# Minibinder substitutions against a Halobacteriales cation:proton antiporter regulatory subunit

Target sequence: MTVYETELPGVGRKYELELDDDRLVVVVHHDGDRDVYRRAPDAGERPPNSGGRSSTAGETTHLFCLRDEQARKLGAVLEGAYFQPVALDSVEVPVGDALIEWYRLPADAPLAGGRLGDANVREATGATLLAVRRDGETHPSPDPDFELLAGDWVVALGARDEQKELKELVTGE

Starting binder: HETERERLRRQFRRLEEELKEDEEELREIYGESEELEQAKKMMRIIALAKVFPKFPGMTFREAFDEVNQ

Structure prediction before any mutation:
Amino acid sequence: MTVYETELPGVGRKYELELDDDRLVVVVHHDGDRDVYRRAPDAGERPPNSGGRSSTAGETTHLFCLRDEQARKLGAVLEGAYFQPVALDSVEVPVGDALIEWYRLPADAPLAGGRLGDANVREATGATLLAVRRDGETHPSPDPDFELLAGDWVVALGARDEQKELKELVTGE
Amino acid sequence: HETERERLRRQFRRLEEELKEDEEELREIYGESEELEQAKKMMRIIALAKVFPKFPGMTFREAFDEVNQ
Repeated sequence: MTVYETELPGVGRKYELELDDDRLVVVVHHDGDRDVYRRAPDAGERPPNSGGRSSTAGETTHLFCLRDEQARKLGAVLEGAYFQPVALDSVEVPVGDALIEWYRLPADAPLAGGRLGDANVREATGATLLAVRRDGETHPSPDPDFELLAGDWVVALGARDEQKELKELVTGE
Repeated sequence: HETERERLRRQFRRLEEELKEDEEELREIYGESEELEQAKKMMRIIALAKVFPKFPGMTFREAFDEVNQ
């Protein structure tokens, strides 16, 4: 049984697991969310004993979404190690000597309710803000008057020490 | 004599060709949907960020505007 892995730039990493009748497709997003899908066999590949979910050949059906914490708990349950939780490392995107990182503004974020330009991200950290993601919408290179809100995801390019500074600025820690 | 903006467009164009396969992967996952459009937008931002350090005379905003129609 082989797990197929594909990197999806800007999204995360796709894993495909061949089940008895179908494929299970898991997208691990850069923000830690996991979307799980079921992919029907292509035409002519349908097994004779497909007792599962009926679908159009080649169709991908979304099953559920898990936040990072929920995915870790489910993994522990499936593995039989539920009482030994494992912290997963964040996913980074290397760019030469720099990294692209994602940070979520927590509910009590110091920057929440303020304007992006007032945060002075470049001057305070050296990092370059690439985008803000809010409610599934991507805001590329937002203007200095863009208002930051709790729950926003900040996407930035910077060296490891710049990213550490940015994380502290965004999260308050 | 190639300007910095022309060089940016040329280098990004090569990445755009590589992105076609990645876009098809996204389409398989999301179908034709708003989620697909947002994923494609982020994918282009990341691709631009990979070439952006080669153009220190531009802001990221300037580079982003240059490569988008």

All structures and binding outcomes here are computed, and none has been tested experimentally.

## A39F

Binder residue A39, in helix 2, had no stable contact with the target. Replacing it with phenylalanine left predicted affinity essentially unchanged, so the starting design remained the incumbent. The ring reached target V11 and H29, apparently to little benefit.

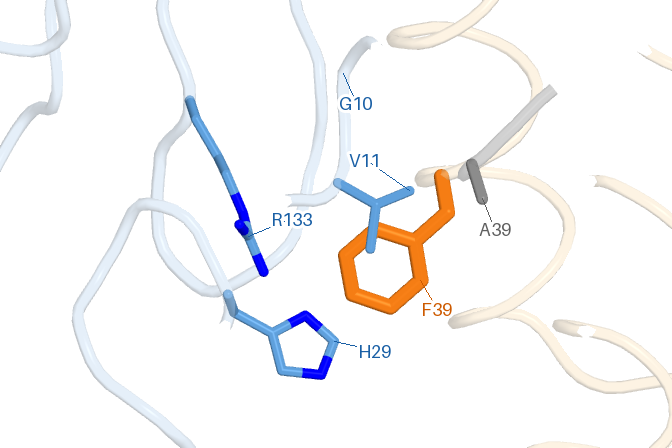
A39F near target V11 and H29, with the old side chain in gray, the new one in orange and target residues in blue. The close-ups each come from a single predicted structure, whose polar contacts are dashed; the description keeps to bonds found in a majority of the models.

## E25D and M42I

In the binder, E25 of helix 1 made no lasting contact, while M42 of helix 2 rested against target T138. The pair of substitutions was computed to be unfavorable. D25 remained unengaged and I42 still touched T138, leaving no obvious cause.

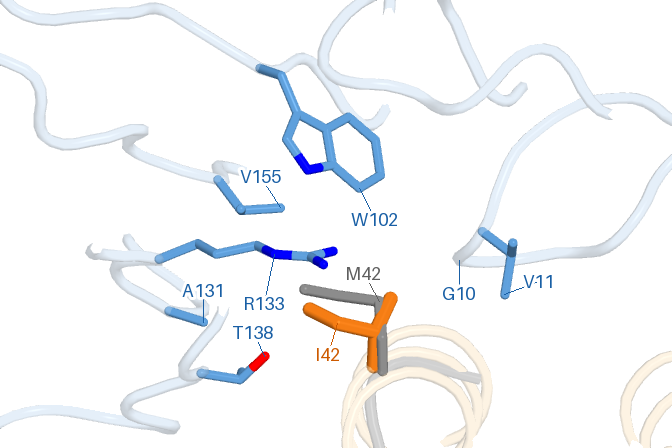
M42I among target W102, R133, T138 and V155.

## M42I

This candidate changed only M42, the binder's contact with target T138. Predicted affinity fell, and the incumbent stayed. Isoleucine kept the contact, but the binder shifted. A shorter, β-branched side chain may fit here less easily than flexible methionine, which could also explain the preceding result.

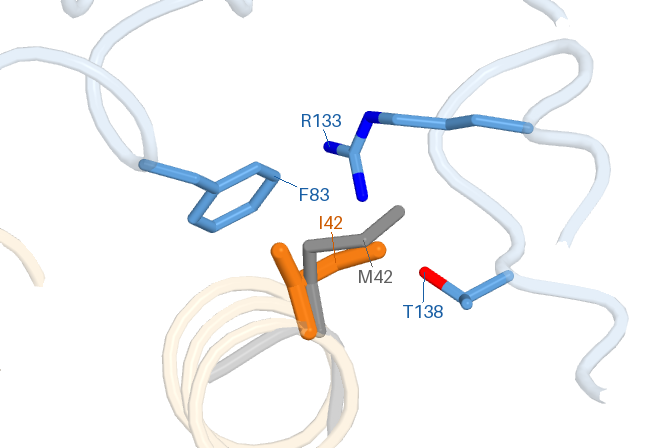
M42I near target F83, R133 and T138, with the old binder overlaid on the new pose.

## Q38N

Binder Q38, in helix 2, lay against target E137 and hydrogen-bonded to the T138 backbone. The predicted effect of shortening it was neutral, and the substitution was not kept. Asparagine preserved both interactions, suggesting that a shorter amide could serve equally well.

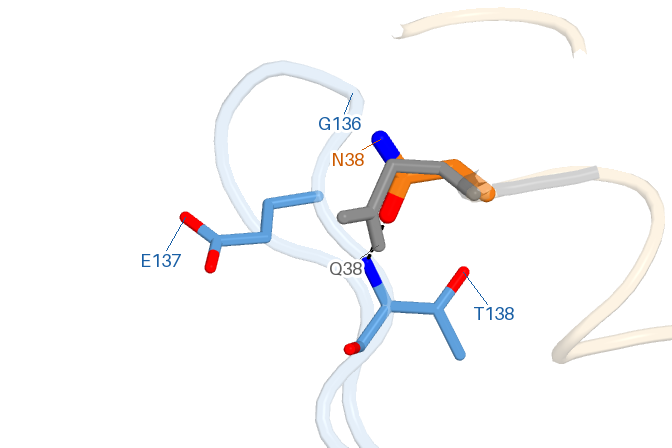
Q38N beside target G136, E137 and T138.

## E25D and Q38D

Aspartate replaced both the binder's unengaged E25 and Q38, its link to target E137 and T138. Predicted affinity rose, and this candidate became the incumbent.

D38 retained the hydrogen bond to the T138 backbone, added another to that residue and formed a salt bridge with target R133. D25 still had no steady partner. Since similarly sized asparagine had made no difference, the charge at 38 was the likely source of the gain, although neither substitution was tested alone.

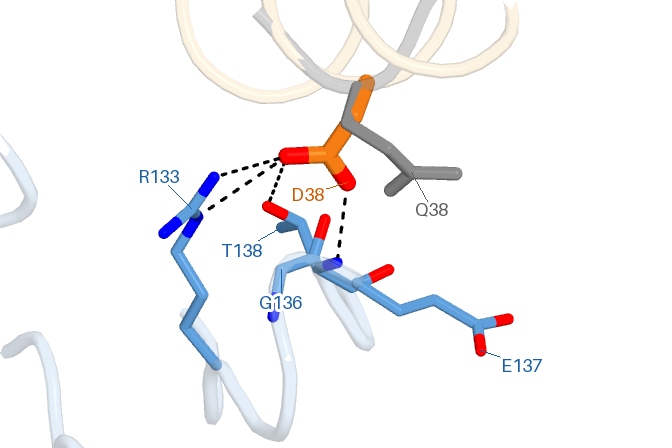
Q38D with target R133, E137 and T138.

## D22N, L26A and A39F

Binder residues D22 and L26 in helix 1 and A39 in helix 2 all lacked stable target contacts. Changing them together was predicted to stabilize the complex, and all three substitutions were carried forward.

N22 met target Y82 and hydrogen-bonded to the F83 backbone, A26 touched P85, and F39 lay against F83, P85 and L88. Both helices now engaged this target loop. Removing a charge and a bulky leucine may have let the loop approach, giving F39 a surface it had not reached alone, but the individual contributions were unresolved.

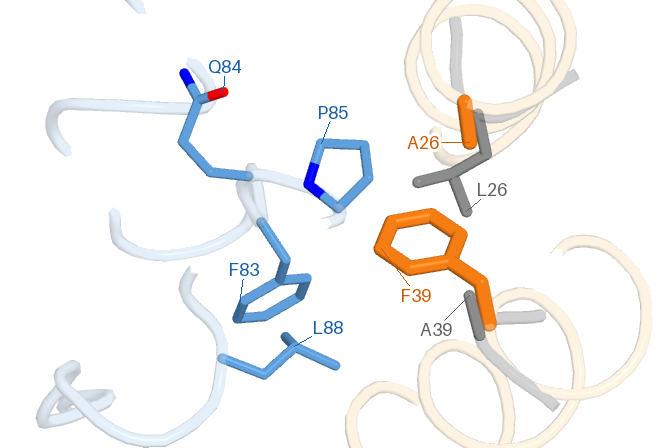
A39F and L26A by target F83, P85 and L88, with the old binder overlaid on the new pose.

## I46L

I46, in binder helix 2, sat against the target's hydrophobic F83, I100 and W102. Exchanging it for its isomer had a negative predicted effect. Leucine kept I100 and W102 but lost F83, and as the binder moved, its F39 lost F83 too. The patch seemed to select for shape as well as hydrophobicity.

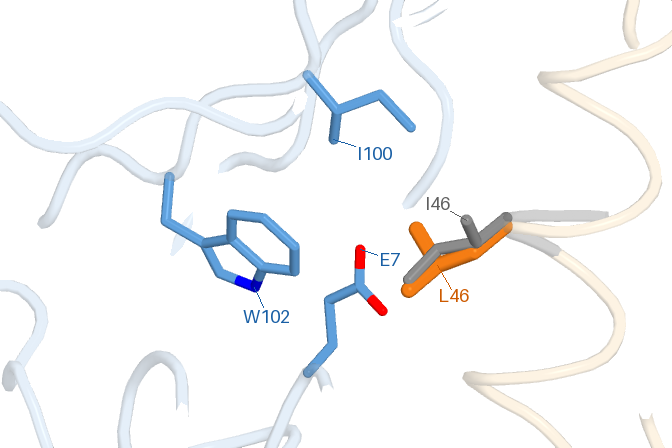
I46L near target I100 and W102, with the old binder overlaid on the new pose.

## Y30F

Y30, in binder helix 1, touched target P85 and hydrogen-bonded to its backbone. Removing the hydroxyl was predicted to destabilize the complex. The binder shifted, and the ring met target V77 instead. Phenylalanine cannot make that side-chain hydrogen bond, which may have helped position the helix against the loop.

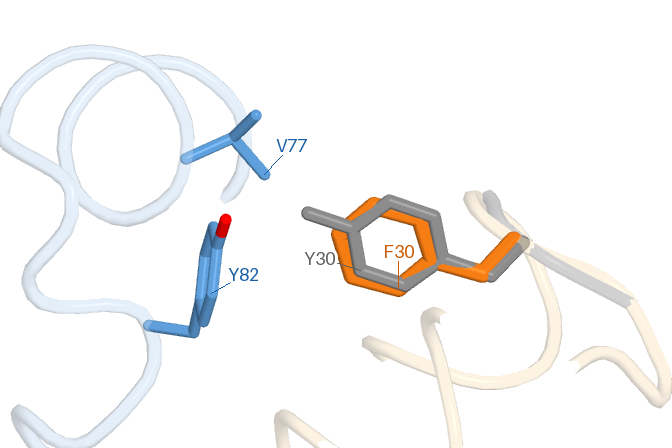
Y30F near target V77 and Y82, with the old binder overlaid on the new pose.

## R61L

From helix 3, binder R61 formed a salt bridge with target D143 and a hydrogen bond to the S141 backbone. With leucine in its place, predicted affinity fell sharply. No reliable binding arrangement emerged, so new contacts could not be assigned. Leucine can supply neither polar interaction, and their loss probably removed an anchor.

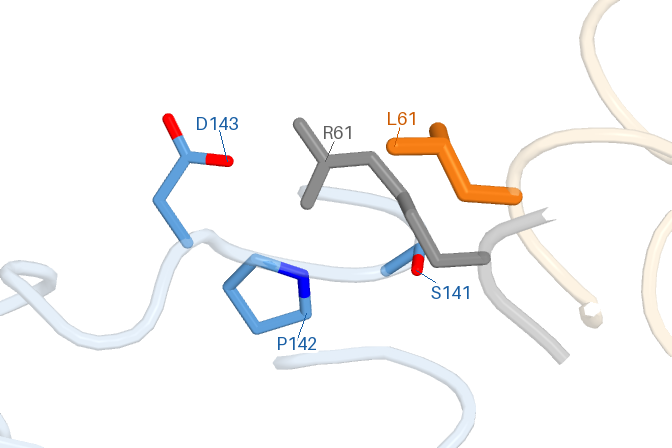
R61L beside target S141, P142 and D143.

## P53V

Binder P53, in helix 2, contacted target V95 and L157. Valine was computed to be favorable, making this candidate the incumbent.

V53 kept both partners, and neighboring binder F52 now reached L157, although A49 lost touch with target I100. Valine preserves a compact hydrophobic side chain while restoring the backbone NH that proline lacks, which may have let the helix settle more comfortably against the target.

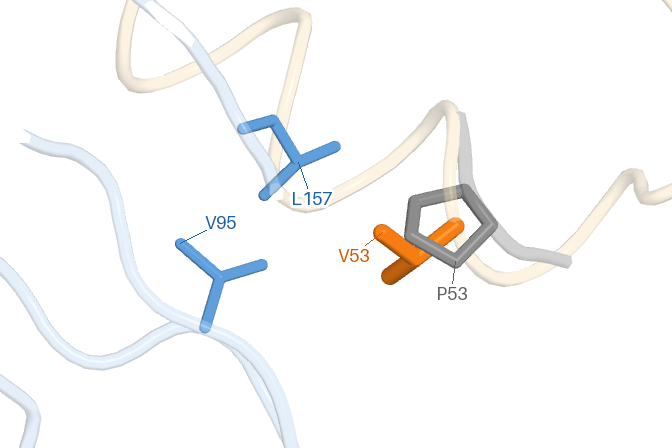
P53V against target V95 and L157.

## L19R, N22F and Y30F

In binder helix 1, L19 grazed target A81, N22 engaged Y82 and the F83 backbone, and Y30 rested on P85. The combined predicted effect was negative.

None of the replacements held a steady contact. The binder moved, losing the salt bridge from its E21 to target R72 and the hydrogen bond from its D25 to Y82. Y30F had already been computed to be unfavorable alone, so the other two substitutions could not be judged separately.

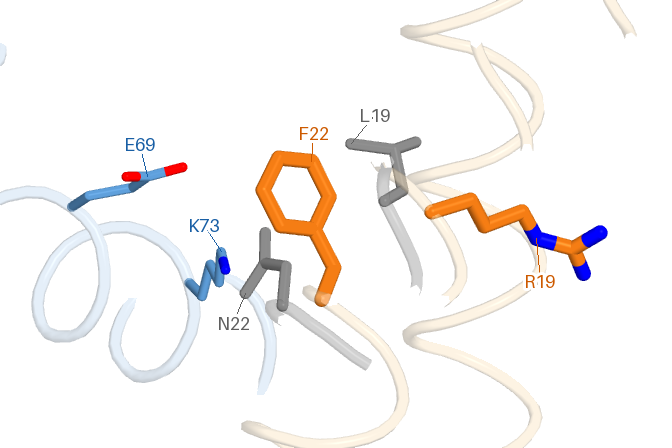
N22F and L19R near target E69 and K73, with the old binder overlaid on the new pose.

## K50E

Binder K50, in helix 2, hydrogen-bonded to the backbone of target P94 and lay along V95. Reversing its charge lowered predicted affinity. E50 kept V95 but lost the hydrogen bond, as expected when a carboxylate replaces a donor facing a backbone carbonyl. The pose also changed, separating binder E21 and N22 from target R72 and Y82.

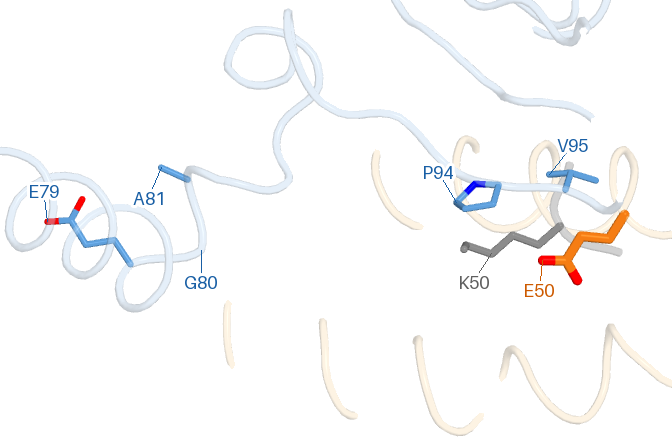
K50E near target E79, P94 and V95.

## F39A

In the incumbent, binder F39 only brushed target F83, Q84 and P85. Reverting it to alanine was predicted to destabilize the complex. A39 had no stable partner, the binder shifted, and its E21 and N22 again lost their contacts. Phenylalanine had been neutral in the starting design, so its value probably depended on the later substitutions and the engagement of this loop.

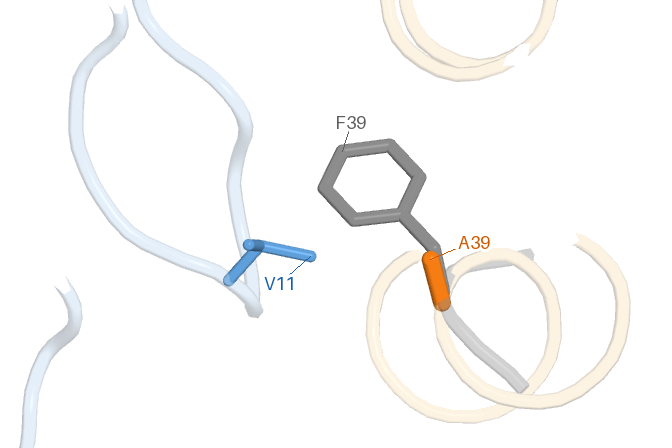
F39A near target V11, with the old binder overlaid on the new pose.

## D38N, F39Y and M43Q

In binder helix 2, D38 engaged target R133, E137 and T138, F39 skimmed F83 through P85, and M43 touched F83. This candidate was computed to be unfavorable.

N38 hydrogen-bonded to the backbone of target G136 and T138 but lacked the salt bridge, while Y39 and Q43 only grazed Q84. Losing the charge pair or the hydrophobic cover on F83 could each have contributed.

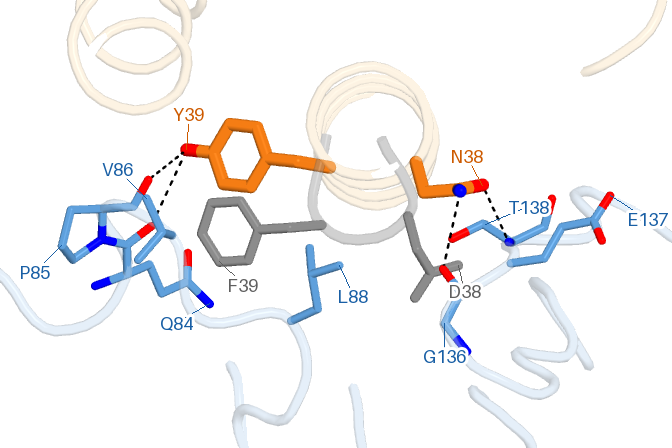
D38N and F39Y near target Q84, P85, G136 and T138.

## I29Y, M42Q and F60T

These substitutions spanned all three binder helices. I29 had touched target P85, M42 had met W102, T138 and V155, and F60 had covered T128, L130 and S141. Predicted affinity fell steeply, and the candidate could not be placed on the target with confidence. Making two hydrophobic contacts polar while enlarging a third plausibly disrupted the fit, though no single substitution could be blamed.

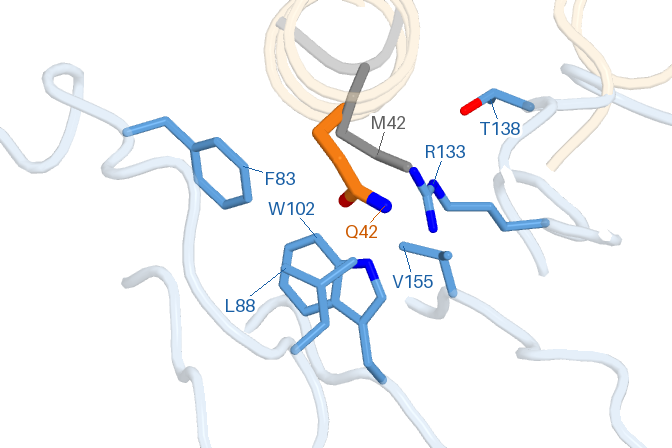
M42Q near target W102, T138 and V155, with the variant overlaid on the earlier design's pose.

## The final design

The P53V candidate was the best overall, carrying D22N, E25D, L26A, Q38D, A39F and P53V. Its predicted affinity was far above that of the start, and its interface was modelled with confidence.

Final binder: HETERERLRRQFRRLEEELKENEEDAREIYGESEELEDFKKMMRIIALAKVFVKFPGMTFREAFDEVNQ

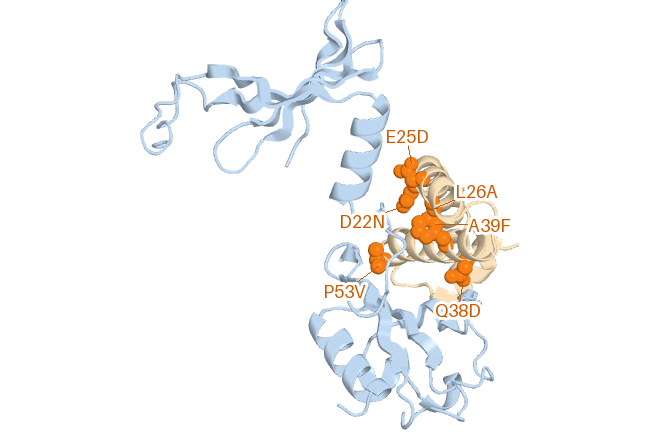
The final complex, with the target in pale blue, the binder in pale orange and side chains differing from the start as orange spheres.

## What the target wants

The predictions favor a hydrophobic core with closely matched shapes: binder M42 against target W102, T138 and V155, I46 against F83, V93, I100 and W102, and V53 against V95 and L157. Binder I45, A49, F60 and F64 extend that surface across target L130 and P140.

Around the core, they favor an acid at binder position 38 for target R133, arginine at 61 for D143 and the S141 backbone, and a donor such as lysine at 50 for the P94 backbone. The target's Y82–P85 loop suits binder N22, A26 and F39 in combination, together with tyrosine at 30.

The substitutions to avoid, by these predictions, include loss of polar anchors (R61L, K50E), removal of the ring at 39 once the loop is engaged, and the seemingly conservative M42I, I46L and Y30F.